Client: The target is the ABM domain-containing protein from Gammaproteobacteria bacterium, and the binder is a nanobody. Both are numbered sequentially along the chains given here.

Target sequence: MSEKVIEMATIKLLPGKTEQDLLQASEKFQQDFVNGLKGFISRELVHVKDNEYADIVHWQSMEDAKAVLTQEMSSDACMGFFSLMEMDKENPEAGVTHFKSLALYEAGHS

Starting nanobody sequence: EVQLVESGGGVVQPGGSLRLSCVASRIDFERYNFAWYRQTPGNQRDWLATILSNGRIGYADSVKGRFTVSRDNAKNTVYLQMNSLRPEDTALYYCRDFHDNYWGQGTLVTVSS

Structure prediction before any mutation:
């Protein structure tokens, strides 16, 4: 029915912030904000290199992924998570990419 | 240590305007996200507006269209312009930084005839 969407949000930690800080804020973000979002499927926070990370989120639809923007500014957990990372002043949408999910292959006995 | 100092509060008649300032020190101000809250006695602090380091802004429905948040990175200052003030806007107004989770001391706004 709806096309599933994968969101990848890149994260560059601010000076003085640690992976442990990120993990703690990520847990609050999940509990207090993400779990309540319509269409949320799954989320994985990954380490890329050095102080760079990525948040990979699966959504039921693009509409669900985009609806998040209307709720972010009033959420303490969302702001606590965002405040650990650098933001692009000239392109506020930089670092977030959405992909149409075509096929998912999971490990099994094959 | 981060310090946030609010100012600009005072007594004003209904329909009036005030501009609050929040001066931040000892931080890399340009990278910080800030918000304004207010508090009346016996209640929790109410979120009013957020301004991100990338310029994104959000407002609570109760103040949308009447309050404007802005920032001046050269002066390390966040502003809250409050127009069309009402008696229910009477409160202690706080700024907050989300990076180190510091709050200012607050500045009192009284709206009364």
């Amino acid at each position: 029915m709806s096309e599933k969407v994968i969101e990848m949000a890149t994260i560059k930690l601010l000076p003085g912030k640690t992976e442990q800080d990120l993990l703690q804020a990520s847990e609050k973000f999940q509990q207090d904000f993400v779990n309540g979002l319509k269409g949320f499927i799954s989320r994985e926070l990954v380490h890329v290199k050095d102080n760079e990370y990525a948040d990979i989120v699966h959504w039921q639809s693009m509409e669900d992924a985009k609806a998040v923007l209307t709720q972010e500014m009033s959420s303490d957990a969302c702001m606590g998570f965002f405040s650990l990372m650098e933001m692009d002043k000239e392109n506020p949408e930089a670092g977030v990419t959405h992909f149409k999910s075509l096929a998912l292959y999971e490990a099994g006995h094959s | 240590e981060v310090q946030l100092v609010e100012s600009g509060g005072g007594v004003v008649q209904p329909g009036g305007s005030l501009r609050l300032s929040c001066v931040a020190s000892r931080i890399d101000f340009e990278r910080y996200n800030f918000a304004w809250y207010r508090q009346t006695p016996g209640n929790q602090r109410d979120w009013l507006a957020t301004i991100l380091s990338n310029g994104r802004i959000g407002y609570a429905d109760s103040v949308k269209g009447r309050f404007t948040v802005s920032r001046d990175n050269a002066k390390n200052t966040v502003y809250l312009q409050m127009n069309s003030l009402r008696p229910e806007d009477t409160a202690l107004y706080y700024c907050r930084d989300f990076h180190d989770n510091y709050w200012g001391q607050g500045t009192l706004v009284t709206v009364s005839s």

Client: Where does the nanobody sit, and how firm is the evidence?

Consultant: Structures and binding outcomes alike are computed, not measured, so every effect here is a prediction, and whether any design really binds is unknown. The modelled site on the target combines helix residues, among them Leu69, Glu72, Asp76, Met79, Phe82 and Ser83, with loop residues such as Leu14, Met73, Met87, Lys89 and Pro92. It is largely nonpolar, with charges around it. The starting nanobody, our first incumbent, meets it with all three CDRs and two framework residues, Tyr37 and Trp47.

Client: Position 99 lies in CDR3. Characterise the predicted binding outcome of the mutation H99E.

Consultant: Strongly impaired binding is predicted, so the incumbent stays. The binder's His99 side chain hydrogen-bonds to the backbone of target Ser83 and also rests against that residue. With Glu99, the model offers no placement it can trust. One inference is that a full negative charge suits this spot poorly.

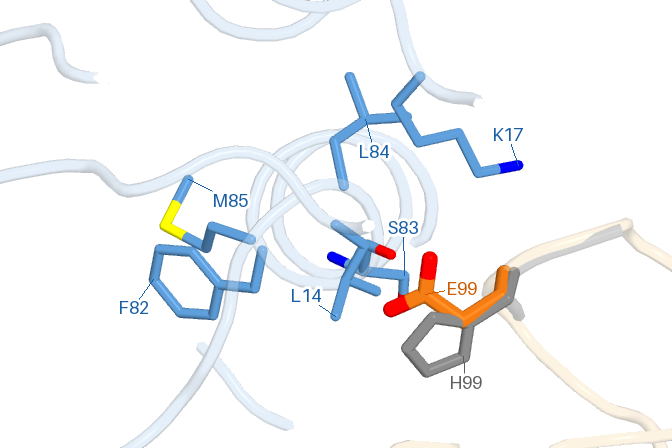
Close-up of H99E laid onto the earlier design's pose, with the old side chain gray, the new one orange and target residues including Leu14, Lys17, Phe82 and Ser83 blue. These views use one predicted model apiece and draw its polar contacts as dashes; the description keeps to bonds found in a majority of the models.

Client: Next to it is Phe98, also in CDR3. Is the F98L mutant predicted to bind the target less or more avidly than the incumbent?

Consultant: Less avidly, by prediction, and the incumbent is kept. The binder's Phe98 packs against target Met79; Leu98 has only a marginal contact with Ser83. The hydrogen bond from the binder's Asn33 to Ser83 disappears too. Leucine is smaller and lacks the aromatic ring, which probably leaves Met79 less well covered.

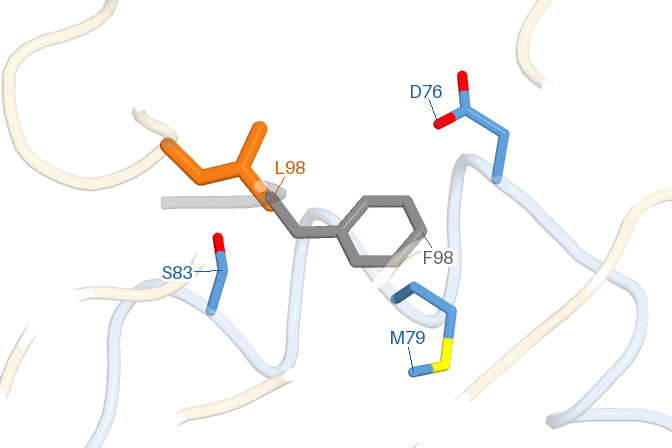
Close-up of F98L with target residues Asp76, Met79 and Ser83.

Client: In CDR1, is the R31Y mutant expected to keep, gain or lose binding to the target?

Consultant: It is expected to gain binding, and it becomes the incumbent. The binder's Arg31 forms a salt bridge with target Glu86. Tyr31 gives that up and packs on Leu14 instead. The inference is that an aromatic surface against a nonpolar neighbor is worth more here than the lost charge pairing.

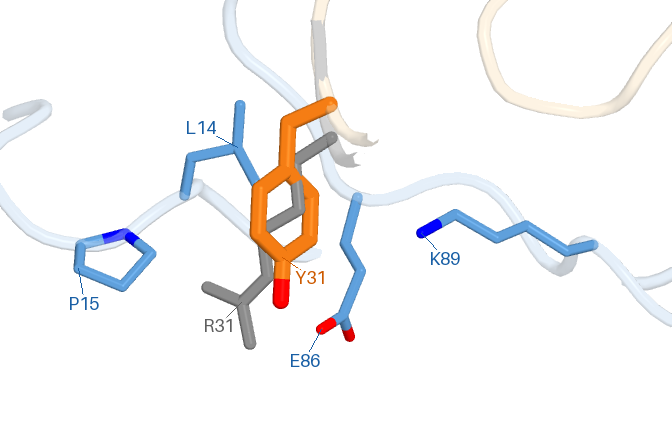
Close-up of R31Y with target residues Leu14, Pro15, Glu86 and Lys89.

Client: Now a double mutant, R56H in CDR2 with F98Y in CDR3. Characterise its predicted binding outcome.

Consultant: Impaired binding is predicted, and the incumbent stands. The binder's Arg56 pairs with target Glu72 and lies against Met73 and Pro92; His56 retains only the Met73 contact. Tyr98 still packs on Met79, as Phe98 does. Losing the salt bridge is a plausible cause, since histidine is shorter and usually carries little charge, but the two mutations are not separated.

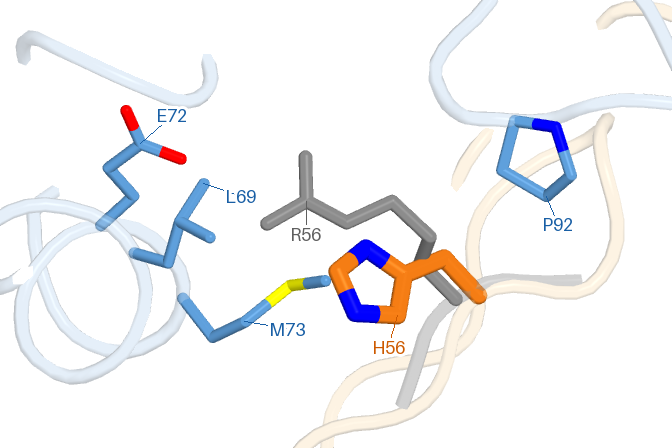
Close-up of R56H from the double mutant, with target residues Leu69, Glu72, Met73 and Pro92.

Client: Staying in CDR2, does the L52G and I57P double mutant bind more or less avidly in the predictions?

Consultant: Far less avidly, as modelled, so the incumbent remains. The binder's Leu52 packs on target Met73, Met79 and Met87, while Ile57 only grazes Met73. Neither replacement has a reliable modelled position. Glycine has no side chain to cover those methionines, and proline stiffens the backbone; either could contribute, and the pair cannot say which matters more.

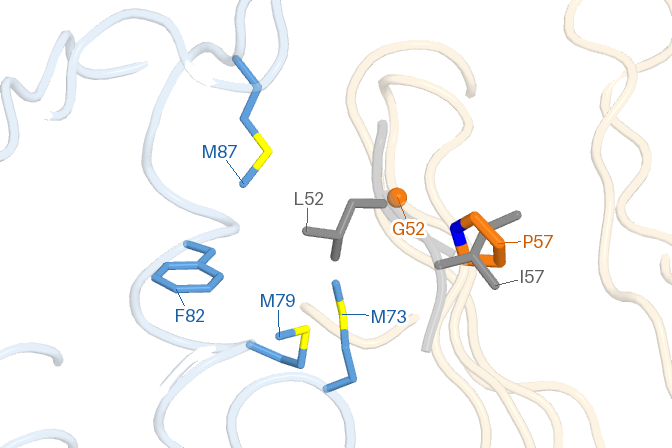
Close-up of L52G and I57P laid onto the earlier design's pose, with target residues Met73, Met79, Phe82 and Met87.

Client: Would N33Q in CDR1 together with S53T in CDR2 be expected to keep, gain or lose binding?

Consultant: The prediction is a large loss, and the incumbent is unchanged. The binder's Asn33 hydrogen-bonds to target Ser83, and Ser53 lightly touches Met87 and Lys89. The mutant's docking is too uncertain to assign new contacts. Both mutations are conservative in polarity but add bulk, so crowding is a reasonable guess, without showing at which position.

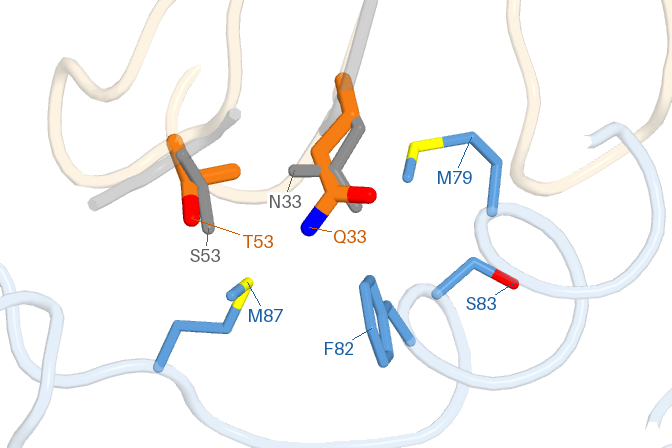
Close-up of N33Q and S53T with target residues Met79, Phe82, Ser83 and Met87.

Client: Arg96 is in CDR3. Characterise the predicted binding outcome of R96H.

Consultant: Severely impaired binding is predicted; the incumbent holds. The binder's Arg96 makes a salt bridge with target Asp76. For His96 the model settles on no dependable pose. Histidine is shorter and mostly neutral near physiological pH, so it is probably a weak substitute for arginine opposite an acid.

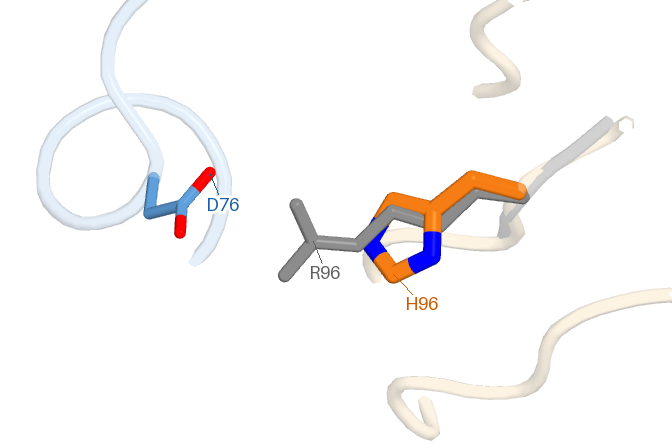
Close-up of R96H laid onto the earlier design's pose, with target residue Asp76.

Client: And N54V in CDR2: more or less avid binding than the incumbent, by prediction?

Consultant: Much less avid, by prediction, so Asn54 is retained. This binder residue packs on target Met87 and Pro92, whereas Val54 comes without a trustworthy pose. The contacts do not explain the result: both neighbors are nonpolar, and a nonpolar valine might have seemed acceptable beside them.

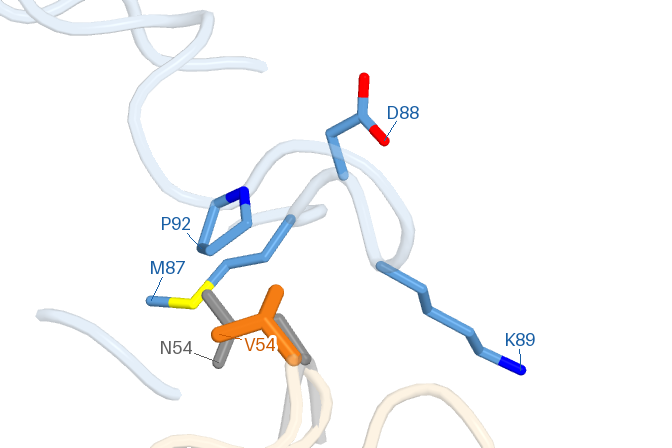
Close-up of N54V with target residues Met87, Asp88, Lys89 and Pro92.

Client: Is S53N, a single mutation beside it, expected to keep, gain or lose binding?

Consultant: It is expected to lose binding heavily, and the incumbent is carried on. The binder's Ser53 has just a slight contact with target Met87 and Lys89, and Asn53 yields no convincing complex. Asparagine is also polar but larger, which suggests that space, rather than polarity, is limiting here.

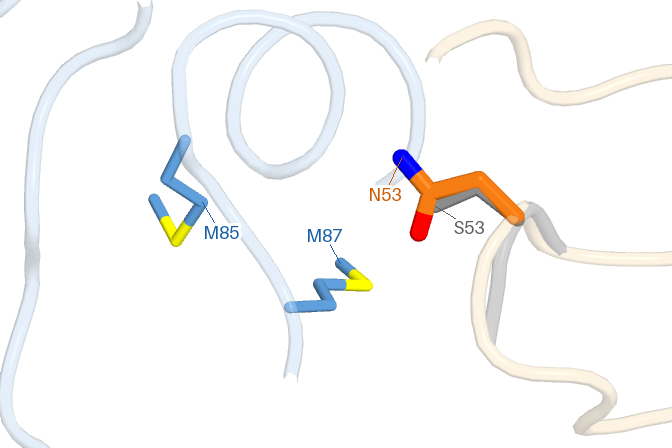
Close-up of S53N with target residues Met85 and Met87.

Client: What if both neighbors become larger and nonpolar? Characterise the predicted outcome of L52F with S53L.

Consultant: Badly impaired binding is predicted, leaving the incumbent in place. The binder's Leu52 covers target Met73, Met79 and Met87, with Ser53 at the edge near Met87 and Lys89. Neither Phe52 nor Leu53 can be placed with confidence. Added bulk is the likely difficulty, though the pair does not reveal whether one mutation or both cause it.

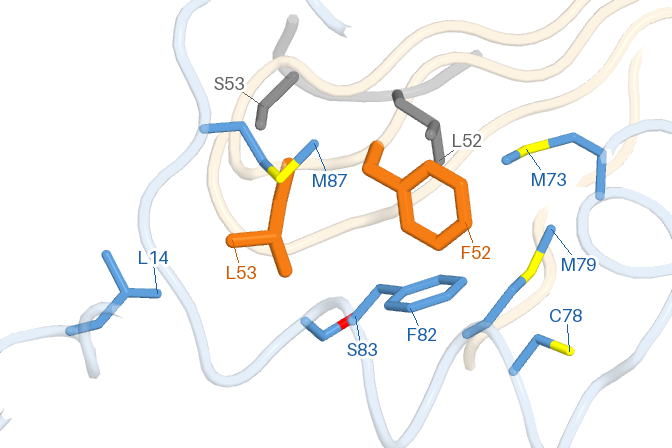
Close-up of L52F and S53L with target residues including Met73, Met79, Phe82 and Met87.

Client: Back to position 96, this time with an aromatic residue. Does the R96Y mutant bind more or less avidly in the predictions?

Consultant: Less avidly, by prediction; the incumbent keeps Arg96. Its salt bridge with target Asp76 is gone, and Tyr96 makes no lasting contact with the target. Other binder residues shift: Trp47 leaves Met73 for Asp76 and Met79, and Thr50 gains Met79, but Tyr31 loses Leu14 and Asn33 loses its hydrogen bond to Ser83. Tyrosine carries no positive charge to offer Asp76, which probably matters.

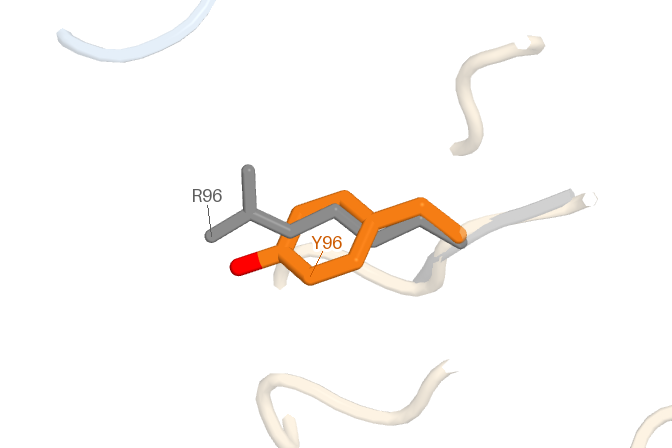
Close-up of R96Y with the old binder laid onto the new pose, where no target residue is near enough to be drawn.

Client: At position 99, is H99Y expected to keep, gain or lose binding?

Consultant: It is expected to lose binding, so His99 stays in the incumbent. The binder's His99 side chain hydrogen-bonds to the backbone of target Ser83. Tyr99 instead packs on Leu14 and Lys17. The new packing apparently does not repay the lost polar contact, and tyrosine's larger size may be what redirects it.

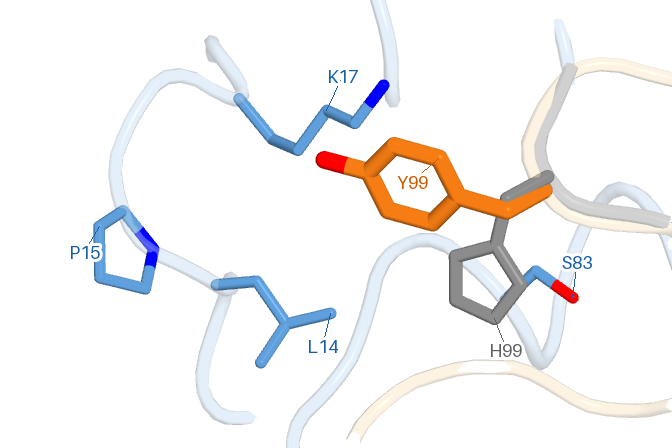
Close-up of H99Y with target residues Leu14, Pro15, Lys17 and Ser83.

Client: Leu52 again, but alone and with a flexible replacement. Characterise the predicted binding outcome of L52M.

Consultant: Improved binding is predicted, and L52M joins R31Y in the new incumbent. The binder's Met52 keeps the contacts with target Met73, Met79 and Met87 and adds Phe82. Elsewhere, Asn33 and Thr50 both gain packing on Met79. Methionine is nonpolar like leucine but longer, which likely lets it cover more of this nonpolar surface.

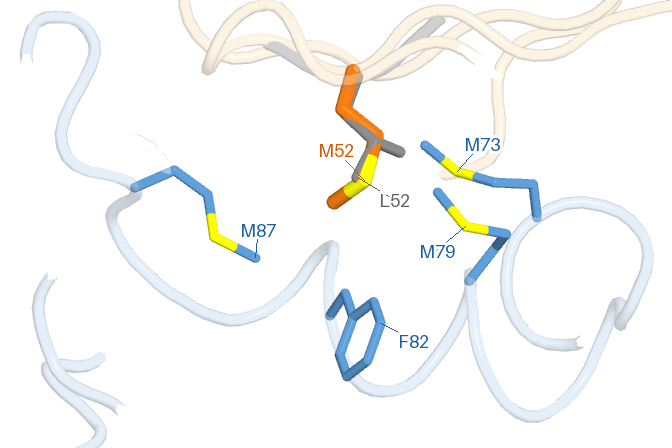
Close-up of L52M with target residues Met73, Met79, Phe82 and Met87.

Client: Next, G58D in CDR2 with R96M in CDR3. Is this double mutant predicted to bind more or less avidly than the incumbent?

Consultant: Far less avidly, in the predictions, and the incumbent is unaltered. The binder's Gly58 is barely in reach of target Met73, while Arg96 holds the salt bridge with Asp76. The model commits to no pose for the mutant. Methionine cannot pair with an acid, which may account for much of the loss, but a share from Asp58 cannot be excluded.

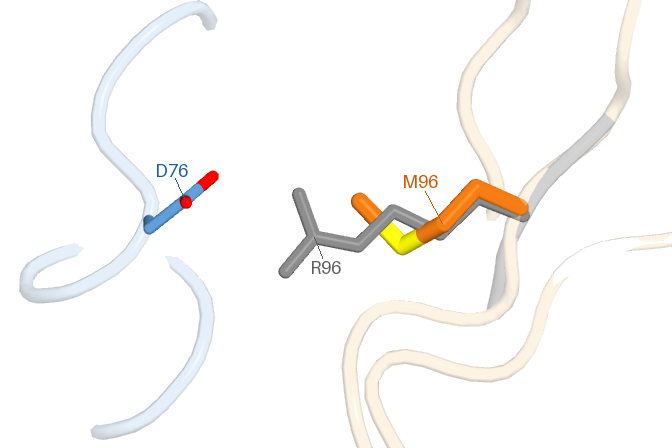
Close-up of R96M from the double mutant, laid onto the earlier design's pose, with target residue Asp76.

Client: In CDR1, would N33W be expected to keep, gain or lose binding?

Consultant: A large loss is expected, so the incumbent retains Asn33. That binder residue packs on target Met79 and hydrogen-bonds to Ser83. With Trp33, no pose emerges that deserves confidence. Tryptophan is far bulkier than asparagine, and the likeliest reading is that it does not fit here.

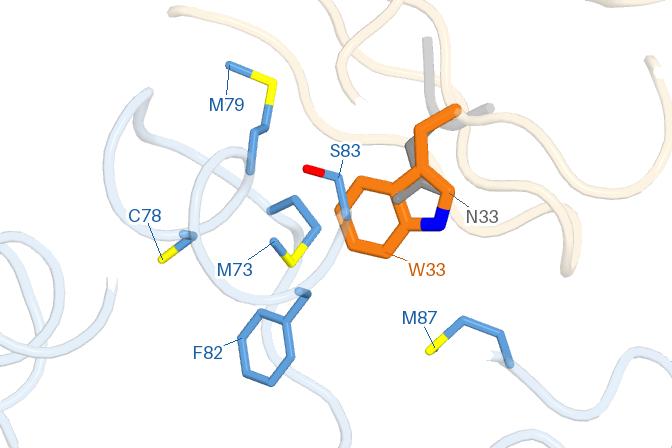
Close-up of N33W with target residues including Met73, Met79, Phe82 and Ser83.

Client: Characterise the predicted outcome of F98L combined with H99N, both in CDR3.

Consultant: Strongly impaired binding is predicted, and the incumbent continues. Leu98 still packs on target Met79 and gains a hydrogen bond from its own backbone to Ser83. Asn99 reproduces both His99 contacts: the side-chain hydrogen bond to the Ser83 backbone and the packing on Ser83. The binder's Asn33 and Thr50 lose their packing on Met79. These modest changes do not explain so large a drop, and the pair does not assign blame.

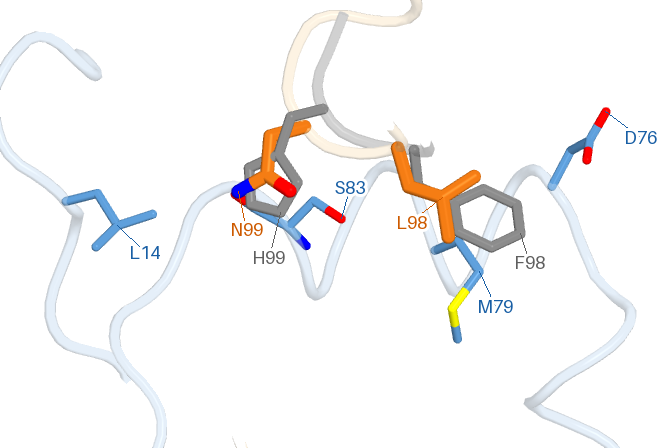
Close-up of F98L and H99N with target residues Leu14, Asp76, Met79 and Ser83.

Client: Now H99N with a different partner, N33I in CDR1. Does this double mutant bind more or less avidly, as predicted?

Consultant: More avidly, by prediction, and it becomes the incumbent with both mutations. The binder's Asn33 packs on target Met79 and hydrogen-bonds to Ser83. Ile33 loses that bond but packs on Met79, Phe82 and Ser83. Asn99 again keeps both His99 contacts with Ser83. Phe98 gains packing on Asp76, while Asn54 loses Pro92. A nonpolar side chain beside Met79 and Phe82 is a sensible explanation, though N33I is not tested without H99N.

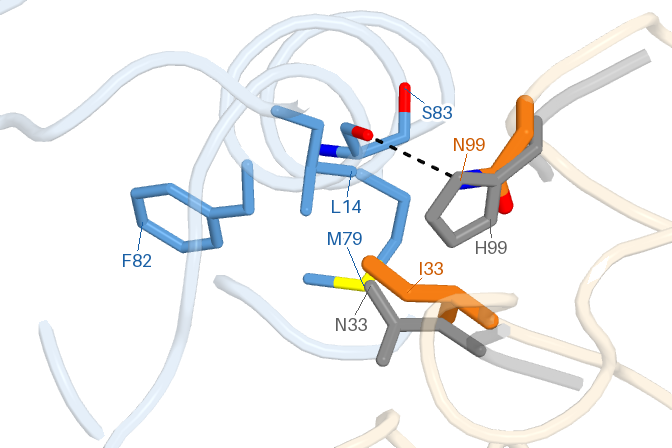
Close-up of N33I and H99N with target residues Leu14, Met79, Phe82 and Ser83.

Client: Ile57 sits in CDR2. Is I57T expected to keep, gain or lose binding?

Consultant: It is expected to keep binding at about the same level, so the incumbent is not replaced. Ile57 and Thr57 alike make only a faint contact with target Met73. With so little contact, exchanging a nonpolar side chain for a more polar one probably has little to act on.

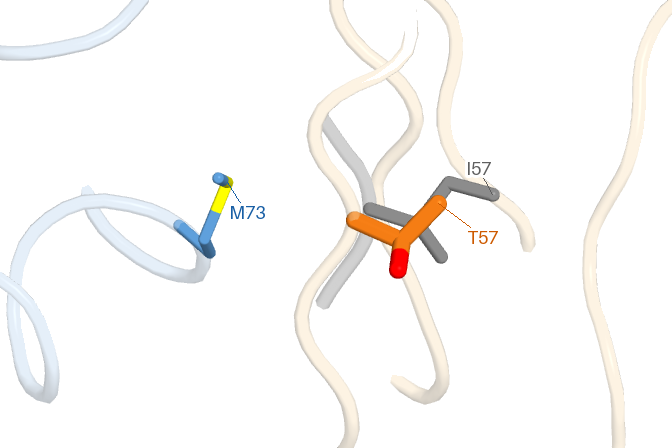
Close-up of I57T with target residue Met73.

Client: And the smaller I57S? Characterise its predicted binding outcome.

Consultant: Essentially unchanged binding is predicted, and the incumbent again stays. Ser57, like Ile57, only skims target Met73. The position seems to lie too far toward the margin of the interface for this loss of size to count.

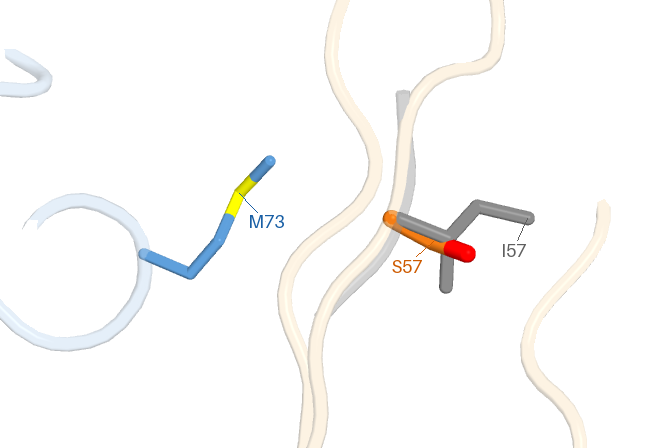
Close-up of I57S with target residue Met73.

Client: Which design is the overall best, then?

Consultant: The incumbent carrying R31Y, L52M, N33I and H99N. It is predicted to bind far better than the starting nanobody, although confidence in its modelled interface is only moderate.

Final nanobody sequence: EVQLVESGGGVVQPGGSLRLSCVASRIDFEYYIFAWYRQTPGNQRDWLATIMSNGRIGYADSVKGRFTVSRDNAKNTVYLQMNSLRPEDTALYYCRDFNDNYWGQGTLVTVSS

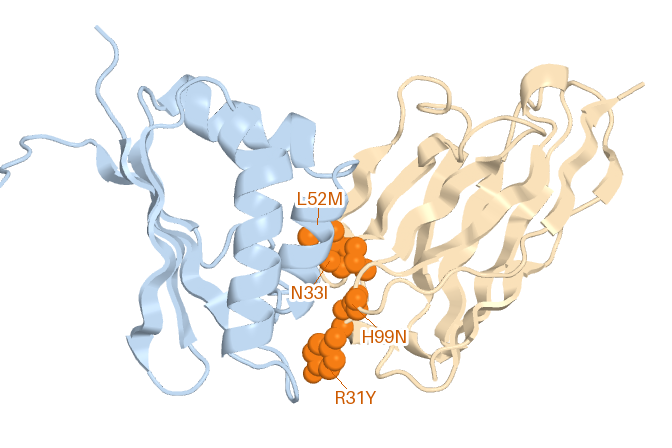
The whole final complex, with the target pale blue, the binder pale orange and the side chains that differ from the start shown as orange spheres.

Client: What does this target want from a binder?

Consultant: The predictions favor nonpolar side chains of the right size over the center of the site. At binder position 52, methionine covers target Met73, Met79, Phe82 and Met87 and outranks leucine; glycine and phenylalanine appear only in losing pairs. At 33, isoleucine does well alongside H99N, whereas tryptophan fails alone and glutamine fails in a pair. Phe98 is best left alone: leucine is worse by itself, and tyrosine fares poorly in a pair. Tyr31 is favored for packing on Leu14.

Client: And the charged and polar positions?

Consultant: Keep Arg96 opposite target Asp76, since histidine and tyrosine both weaken predicted binding and methionine fails in a pair. Arg56 opposite Glu72 looks worth keeping too, on the thinner evidence of one double mutant. Position 99 needs a side chain that can hydrogen-bond to the Ser83 backbone: histidine does this, and asparagine does it within the best design, while glutamate and tyrosine are disfavored.

Client: What should be avoided?

Consultant: Avoid enlarging Ser53: asparagine fails alone, and threonine and leucine fail in pairs. Leave Asn54 as it is, even though its contacts do not show why valine fails. Position 57 tolerates isoleucine, threonine or serine, but proline appears only in a losing pair. Glu30, Trp47 and Thr50 also contact the target in the final model, but no mutation tests them, so their importance remains open.